Side-chain edits in a minibinder against bS18-alanine N-acetyltransferase

The target is [ribosomal protein bS18]-alanine N-acetyltransferase from Gammaproteobacteria.

Target sequence: MKGSELCFRRMTLADIKWVMKVEREVYQFPWTDKIFNDCIRVGYHCWLALHQQHIVGHAVISVTAGESHMLNLSIAREHQRKGYGRQFIEFLIDEARERNAQTMLLEVRPSNAAAINCYNSAGFNEIGCRKDYYPAPEGREDALLFARQISQPADLHNS

Starting binder sequence: MKYKTLRDFMKDILPPFIPMLKDFSEYHIKEMKEKGENEEIEEILKQAKEFLASGKYSKIIKKESGYGSTKEEQENFLKNLIKVAEKYLSQ

Folding the sequences together gives this model.
């Protein structure tokens, strides 16, 4: 099915049951419902992506001192490969930019080629690595650190 | 078990990502204060100071968070937890 326009709304505590269904389906080492609860309560920017009033994904970003961090991004399995991840990323970048973030940072497993390709296409570049960061079935997996400049275009052209 | 109160607190609050530690720890200490759990906060504070002074904190925090962290990040977490606990106990 071709991707149509997504709608976005804030995640509430009532949404966490559904968020956990997607989280457990998509990740071998999912976040817990308690982590999502704490994200909402501490004031991180927790979002749902919807297609025709059905939740297709969720995300969490933080913004502090001109820096933003994409902490979690998930698209439900049945809604993958429809361009929804890219639409969601662009929405999250706009949200961070409106909050005066100059950059967006994220971590991703090197083994997650689909996510890496999506982030590269969205203008993120690899800037570092954190050794033995993620849990894995046998030992640990590094994290690649990615970043994108997200400041306003006018800021980029002013002299 | 040594540092049990601190360990139980960390199991309840540590996010998967070290950058989130400051916000989560402050939120949970504030919640404990609002519930009148001053004695529990005082015990966390005592144990965090003892743990920081011992220099033996790295593996415990790493395991409880689920994600890797450096010794410096773990030390800074304990320093921040101490500062936050002192802040709310003084209110």
């Amino acid at each position: 099915m071709k991707g149509s326009e997504l709608c976005f709304r804030r995640m509430t505590l009532a949404d966490i049951k559904w968020v956990m269904k997607v989280e457990r389906e998509v990740y071998q080492f999912p976040w817990t419902d308690k982590i999502f609860n704490d994200c909402i309560r501490v004031g991180y920017h927790c979002w749902l992506a919807l297609h025709q009033q059905h939740i297709v994904g969720h995300a969490v970003i933080s913004v502090t001192a001109g820096e933003s961090h994409m902490l979690n991004l998930s698209i439900a399995r049945e809604h993958q490969r429809k361009g929804y991840g890219r639409q969601f990323i662009e929405f999250l970048i706009d949200e961070a930019r409106e909050r005066n973030a100059q950059t967006m940072l994220l971590e991703v497993r090197p083994s997650n080629a689909a996510a890496i390709n999506c982030y590269n296409s969205a203008g993120f570049n690899e800037i570092g690595c954190r050794k033995d960061y993620y849990p894995a079935p046998e030992g640990r997996e590094d994290a690649l650190l990615f970043a994108r400049q997200i400041s306003q275009p006018a800021d980029l052209h002013n002299s | 078990m040594k540092y049990k109160t601190l360990r139980d607190f960390m199991k309840d609050i540590l996010p998967p990502f070290i950058p989130m530690l400051k916000d989560f720890s402050e939120y949970h200490i504030k919640e404990m204060k609002e519930k009148g759990e001053n004695e529990e906060i005082e015990e966390i504070l005592k144990q965090a100071k003892e743990f920081l002074a011992s220099g033996k904190y790295s593996k415990i925090i790493k395991k409880e968070s689920g994600y890797g962290s450096t010794k410096e990040e773990q030390e800074n977490f304990l320093k921040n937890l101490i500062k936050v606990a002192e802040k709310y106990l003084s209110q």

All structures and binding outcomes here are computed predictions, not measurements.

1. Adding Pro15Asp + Phe17Pro + Met32Leu to the starting binder should make binding tighter. In the binder's loop, Pro17 rests against target Trp31, whereas Phe17 lay on Leu71 and Tyr133. Asp15 grazes target Ile35, and position 32 still makes no lasting contact. Binder Pro19 gains target His69, although some packing is lost elsewhere. Proline rings stack well on aromatic faces, which may help, but no edit is isolated. This variant becomes the reference, the design that further edits build on and are compared with.

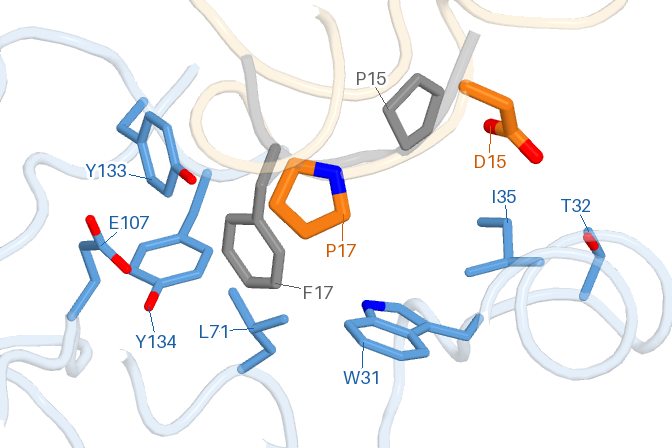
Phe17Pro and Pro15Asp, with old side chains in gray, new ones in orange, and target residues including Trp31, Ile35 and Tyr133 in blue. Here and below, any dashes link polar atoms that lie close in one sampled model; the text follows the consensus of the predictions, so the two can differ.

2. Pro16Val + Ile18Val yields a binder predicted to grip the target more firmly than the reference. Val16 sits on target Ile35 as proline did, and Val18 keeps both the packing and the backbone hydrogen bond to target Tyr133. These unchanged contacts do not explain the gain. Both edits are carried forward.

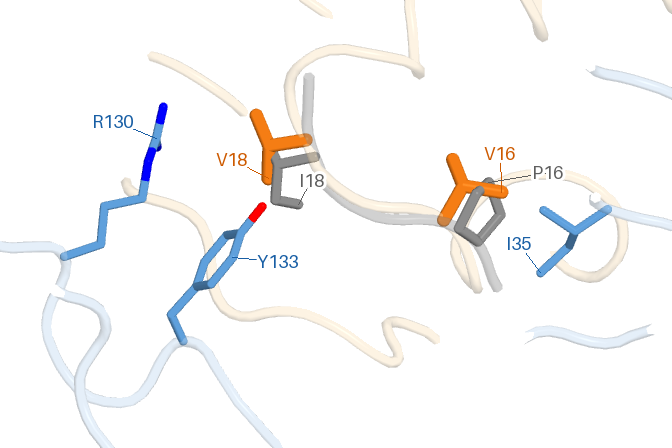
Ile18Val and Pro16Val beside target Ile35, Arg130 and Tyr133.

3. On this prediction, Asp15Pro + Pro17Leu would make binding about the same. Position 15 only brushes target Ile35 either way. Leu17 keeps target Trp31 and also reaches Leu71 and Tyr133, while binder Tyr67 picks up target Pro135. The extra hydrophobic contact brings no evident net benefit, and the reference stays.

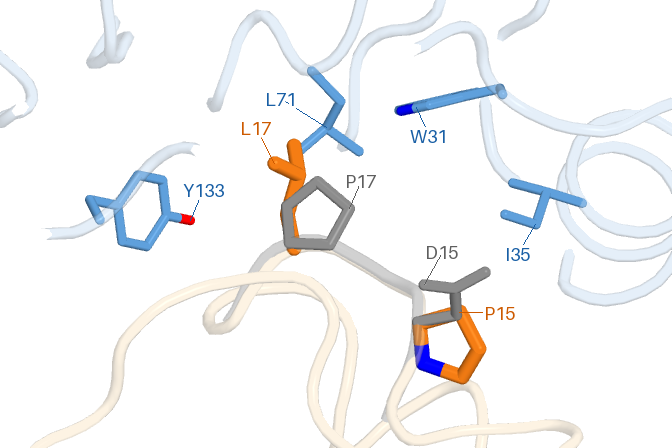
Pro17Leu and Asp15Pro with target Trp31, Ile35, Leu71 and Tyr133.

4. Val16Leu + Asp23Tyr is expected to weaken binding greatly. Leu16 still meets target Ile35. In the binder's second helix, Tyr23 lies against target Tyr44 without the hydrogen bond that aspartate made. Hydrogen bonds from binder His28 to target Asp38 and from binder Tyr67 to target Trp31 also disappear, suggesting that the larger side chains shift how the binder sits.

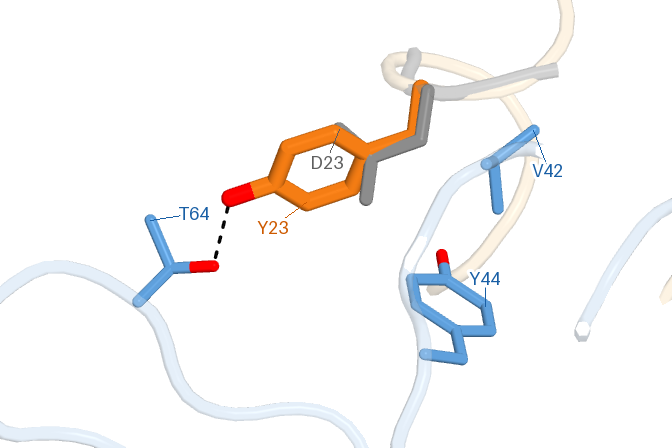
Asp23Tyr near target Val42, Tyr44 and Thr64.

5. The Asp23Ile + Gly68Ser variant versus the reference: predicted binding is about equal. Ile23 gives up the hydrogen bond to target Tyr44 but covers both that ring and Val42. Ser68, in a second binder loop, keeps the backbone pairing with target Tyr133 and adds hydrogen bonds to Arg140 and the Asp132 backbone. Gains and losses may cancel, or each may matter little. Neither edit is kept.

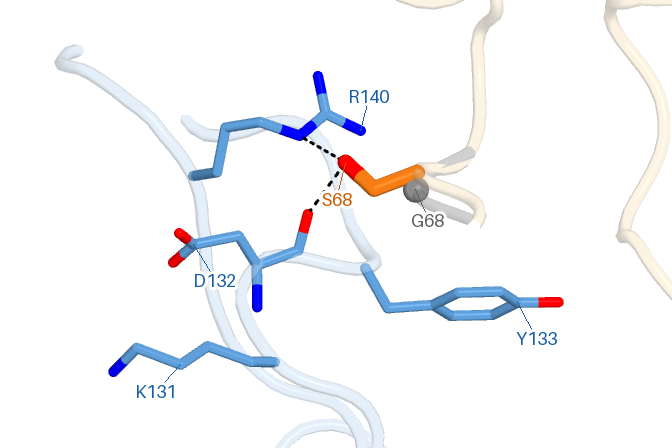
Gly68Ser with target Asp132, Tyr133 and Arg140.

6. Introducing Pro17Leu + Met20Ala should make binding weaker. Met20 reaches from the second helix across target Trp31, Tyr44 and Leu71, whereas alanine's methyl group touches only Tyr44. Leu17 makes the same contacts that were tolerated in trial 3, so the likelier cause is the loss of methionine's reach over this hydrophobic patch.

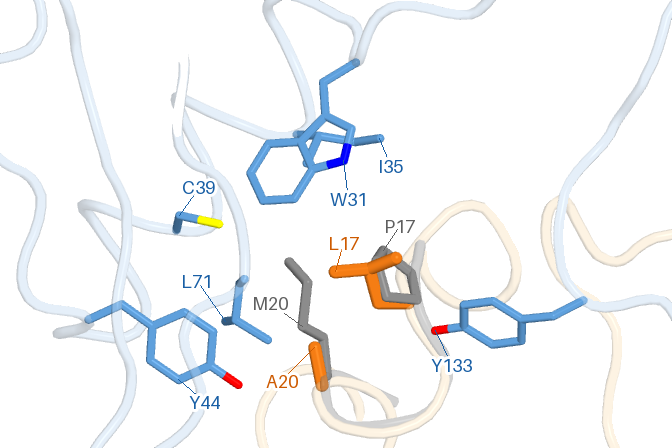
Met20Ala and Pro17Leu among target Trp31, Tyr44, Leu71 and Tyr133.

7. Pro17Thr + Asp23Asn gives a binder modelled to hold the target less firmly than the reference. Asn23 preserves the hydrogen bond and packing with target Tyr44. Thr17, however, only skims target Trp31, Leu71 and Tyr133. Losing the proline's fit against Trp31 is a plausible cause, though the removed charge at position 23 could contribute.

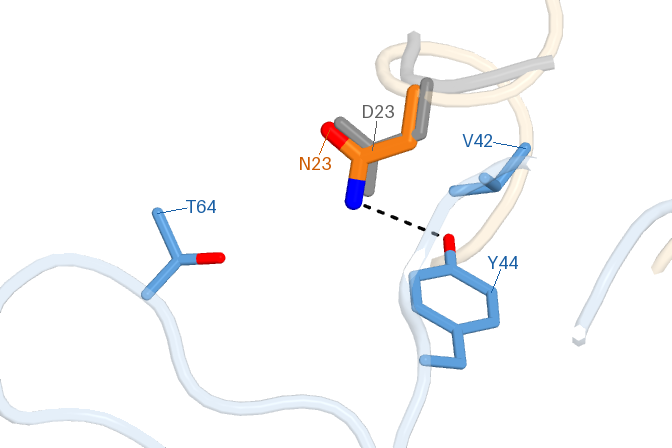
Asp23Asn beside target Val42, Tyr44 and Thr64.

8. By this prediction, Met20His + Phe24Tyr + Glu73Asn would make binding far weaker. In the reference, Met20 covers the hydrophobic patch, Phe24 lies on target Asp38, Cys39 and Val42, and Glu73, in the fifth helix, forms a salt bridge with target Arg130. None of the new residues can be placed reliably. Added polarity at packed sites and the lost charge are therefore only possible explanations.

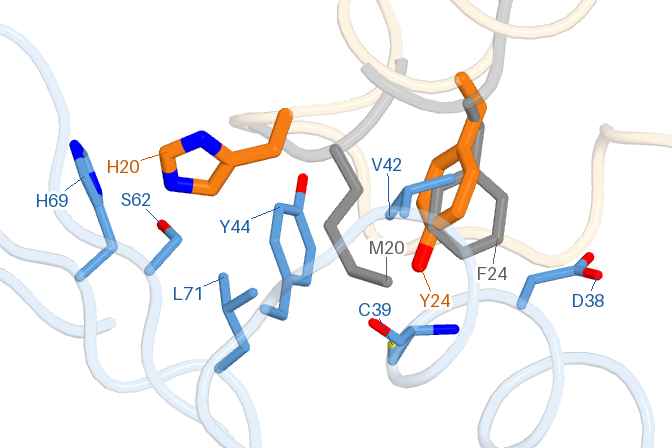
Met20His and Phe24Tyr with target Asp38, Val42, Tyr44 and Leu71.

9. Asp23Glu + Phe24Trp is expected to leave binding roughly as it is. Glu23 stays against target Tyr44 but loses the hydrogen bond. Trp24 retains phenylalanine's partners and extends to target Ile35 and Tyr44. Target Asp38 gains a hydrogen bond from binder Tyr27, but also has the like-charged binder Glu31 close by, which may offset the additions. The reference is unchanged.

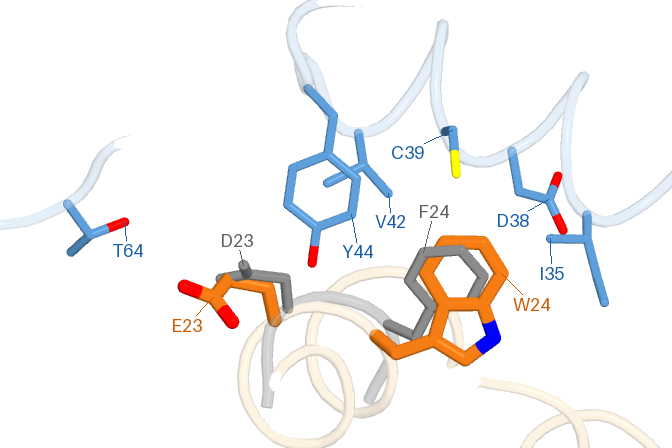
Phe24Trp and Asp23Glu against target Ile35, Asp38, Val42 and Tyr44.

10. Asp23Pro + Tyr27Lys versus the reference: the variant is predicted to bind more weakly. Pro23 loses the hydrogen bond to target Tyr44 and scarcely reaches the surface, and proline can also distort a helix. Lys27 keeps tyrosine's contacts with target Asp38, Arg41 and Val42 and forms a salt bridge with Asp38, but comes close to the positive Lys34. Either the proline or that repulsion could outweigh the new bridge.

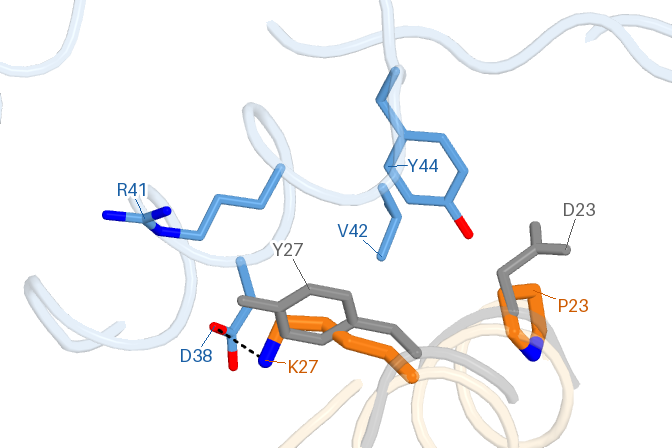
Tyr27Lys and Asp23Pro with target Asp38, Arg41, Val42 and Tyr44.

11. Adding Pro19Leu + Tyr27Lys + His28Phe should make binding much weaker. Leu19 reaches target Leu71 as well as His69, and binder Glu31 gains a salt bridge with target Arg41. Yet position 27 no longer touches target Asp38, and Phe28 replaces histidine's hydrogen bond to that carboxylate with a nonpolar contact. Depriving Asp38 of a polar partner may be costly.

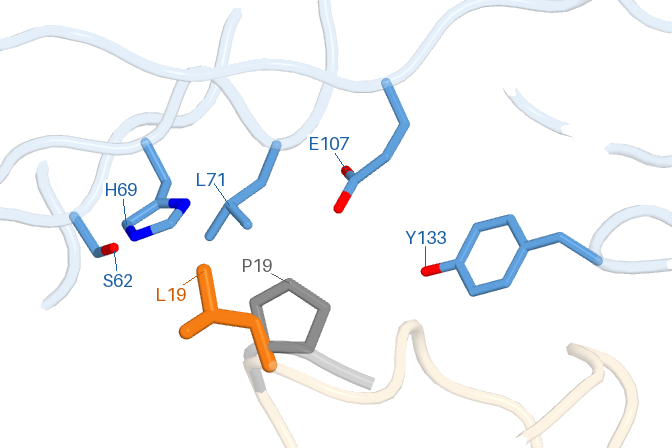
Pro19Leu near target His69, Leu71 and Glu107.

12. Asp23Gln + Tyr67Leu + Gly68Asp yields a binder with a far looser predicted grip than the reference. Gln23 still hydrogen-bonds to target Tyr44, but the second loop lets go. Leu67 loses tyrosine's hydrogen bond to target Trp31 and its packing on Tyr133 and Tyr134. The backbone bonds from binder position 68 to target Tyr133 and from binder Gly66 to target Arg140 vanish too. This points to the loop edits, without separating them.

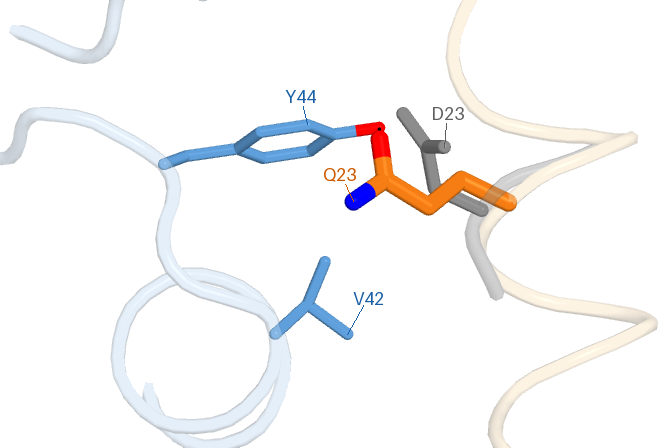
Asp23Gln beside target Val42 and Tyr44.

13. On this prediction, Phe24Met + Gly68Gln would make binding stronger. Flexible Met24 covers the same helical surface as the ring did, at target Asp38, Cys39 and Val42. Gln68 keeps the backbone pairing with target Tyr133 and lays its side chain against Asp132 and Arg140, where a neutral amide may suit the opposite charges. Either edit could be responsible, and both enter the reference.

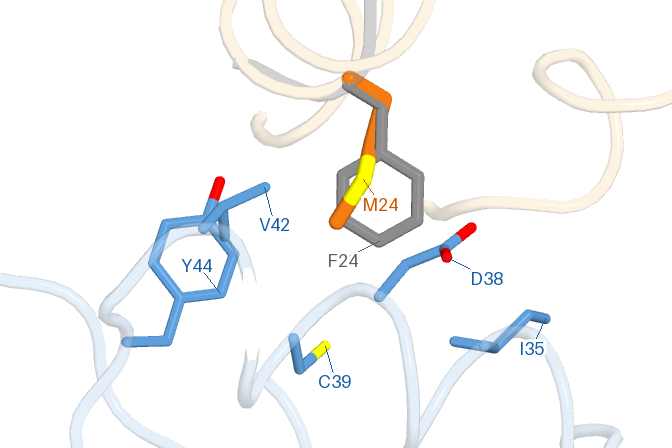
Phe24Met against target Asp38, Cys39 and Val42.

14. Val16Trp + Met24Trp is expected to weaken binding sharply. Trp16 touches target Lys34 as well as Ile35, but Trp24 loses Cys39 and Val42, and binder His28 no longer hydrogen-bonds to target Asp38. Trp24 was tolerated in trial 9, so the difficulty may be bulk at position 16, or two large rings crowding one target helix.

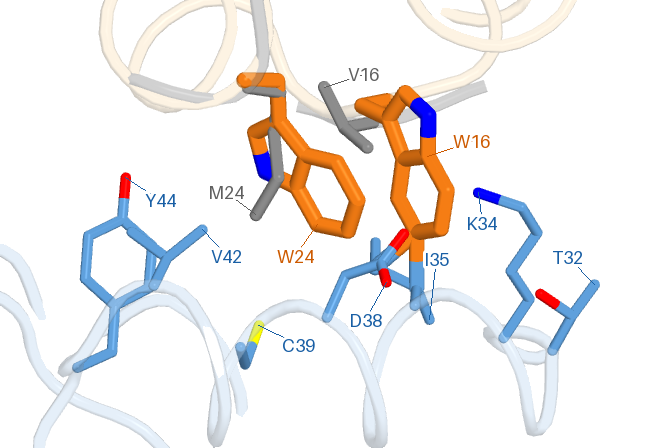
Met24Trp and Val16Trp along target Lys34, Ile35, Asp38 and Val42.

15. Asp15Leu + Met20Tyr + Glu73Arg versus the reference: computed binding is far weaker. Leu15 settles on target Ile35, while Tyr20 leaves Trp31 and hydrogen-bonds to His69. Arg73 forfeits the salt bridge with target Arg130 and bonds to the backbone of Lys131 and Asp132. Binder Gln68 loses its contacts as neighboring Ser69 takes up target Asp132 and Arg140. The new arrangement apparently cannot replace the old anchors.

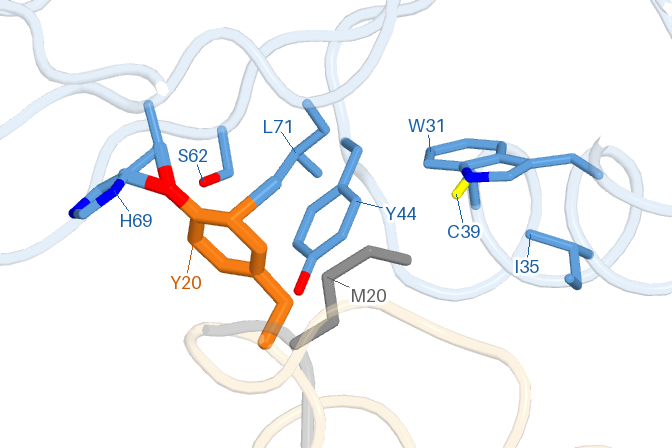
Met20Tyr among target Trp31, Tyr44, His69 and Leu71.

16. Adding Pro19Met + Gly66Asn should make little difference to binding. Met19 extends from target His69 to Leu71. Asn66 keeps the hydrogen bond to target Arg140, which uses the binder's backbone and so seems not to require glycine. Neither edit is carried forward.

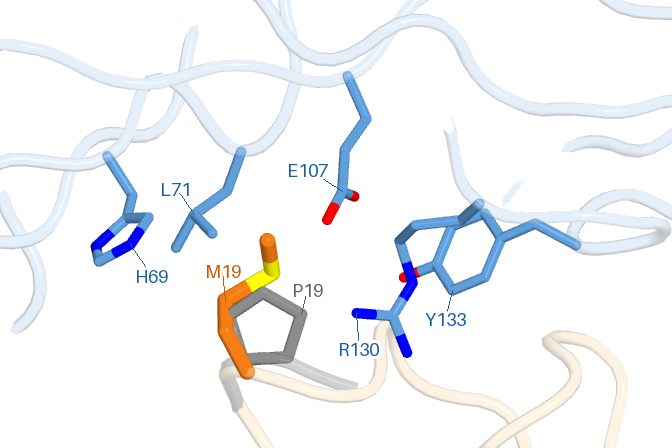
Pro19Met near target His69, Leu71 and Tyr133.

17. Pro17Gly + Gln68Met produces a binder predicted to hold on far less firmly than the reference. Met68 retains glutamine's contacts and adds packing on target Tyr133, and binder Val18 gains target Arg130. Gly17, however, leaves target Trp31 and merely brushes Tyr133. Exchanging a rigid ring for glycine probably costs both packing and loop order.

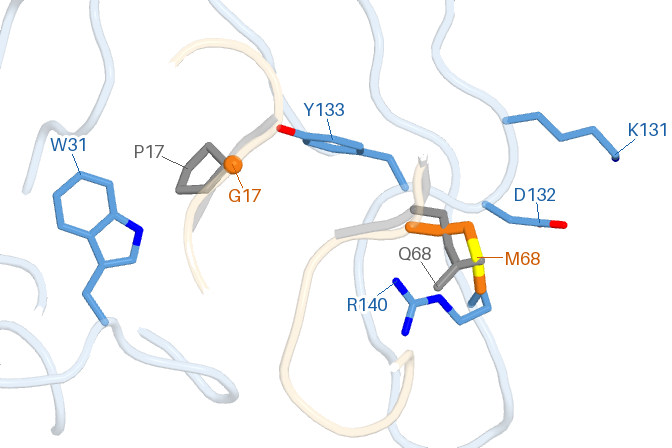
Gln68Met and Pro17Gly with target Trp31, Asp132, Tyr133 and Arg140.

18. As modelled, Pro19Phe + Gln68Met would make binding weaker. Phe19 keeps target His69 and brings its nonpolar ring against the charged Glu107, a possible mismatch. Met68 makes the same contacts as in trial 17. Since both variants containing it lose ground, replacing the polar amide may carry a cost of its own.

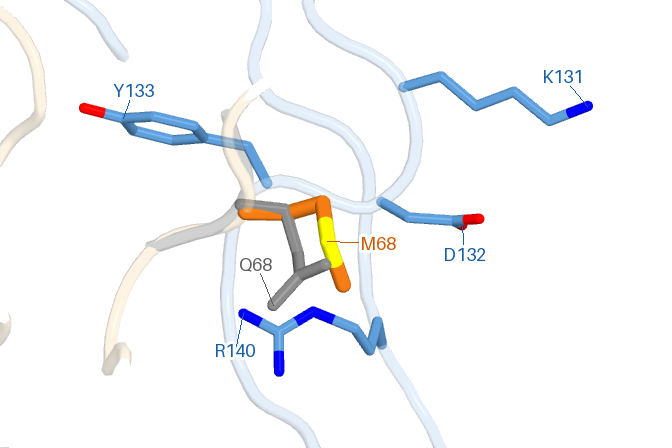
Gln68Met beside target Asp132, Tyr133 and Arg140.

The best design overall comes from trial 13 and carries Pro15Asp + Pro16Val + Phe17Pro + Ile18Val + Phe24Met + Met32Leu + Gly68Gln. It is predicted to bind far better than the starting binder, and its interface is modelled with confidence.

Final binder sequence: MKYKTLRDFMKDILDVPVPMLKDMSEYHIKELKEKGENEEIEEILKQAKEFLASGKYSKIIKKESGYQSTKEEQENFLKNLIKVAEKYLSQ

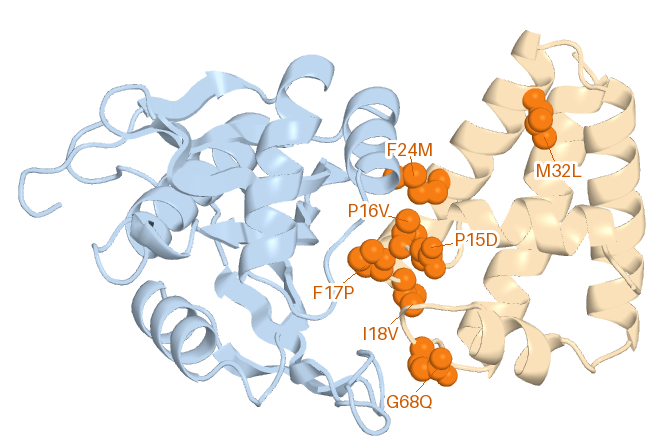
The final complex, with the target in pale blue, the binder in pale orange, and side chains that differ from the start as orange spheres.

What does this target want? Allowing for edits having been tested in groups, the predictions favor compact nonpolar residues at binder positions 16 to 19: valine on target Ile35, proline on Trp31 (leucine appears tolerable), valine on Tyr133 and proline on His69. Further along the second helix, they favor flexible, hydrophobic methionines, with Met20 spanning target Trp31, Tyr44 and Leu71, and Met24 covering Cys39 and Val42. They also favor keeping binder Tyr27 against target Arg41 and Val42, and a hydrogen-bond donor at position 28 for target Asp38. Position 23 can apparently give up its hydrogen bond, at least alongside other edits.

In and beyond the second loop, the predictions favor binder Tyr67 against the target's aromatic residues, a neutral polar residue at 68 that preserves backbone pairing with target Tyr133, and an acid at 73 facing target Arg130. Changes to avoid, because they appear only in variants predicted to bind more weakly, include extra bulk at 16, glycine or threonine at 17, small or polar aromatic residues at 20, lysine at 27, and loss of binder Tyr67 or Glu73.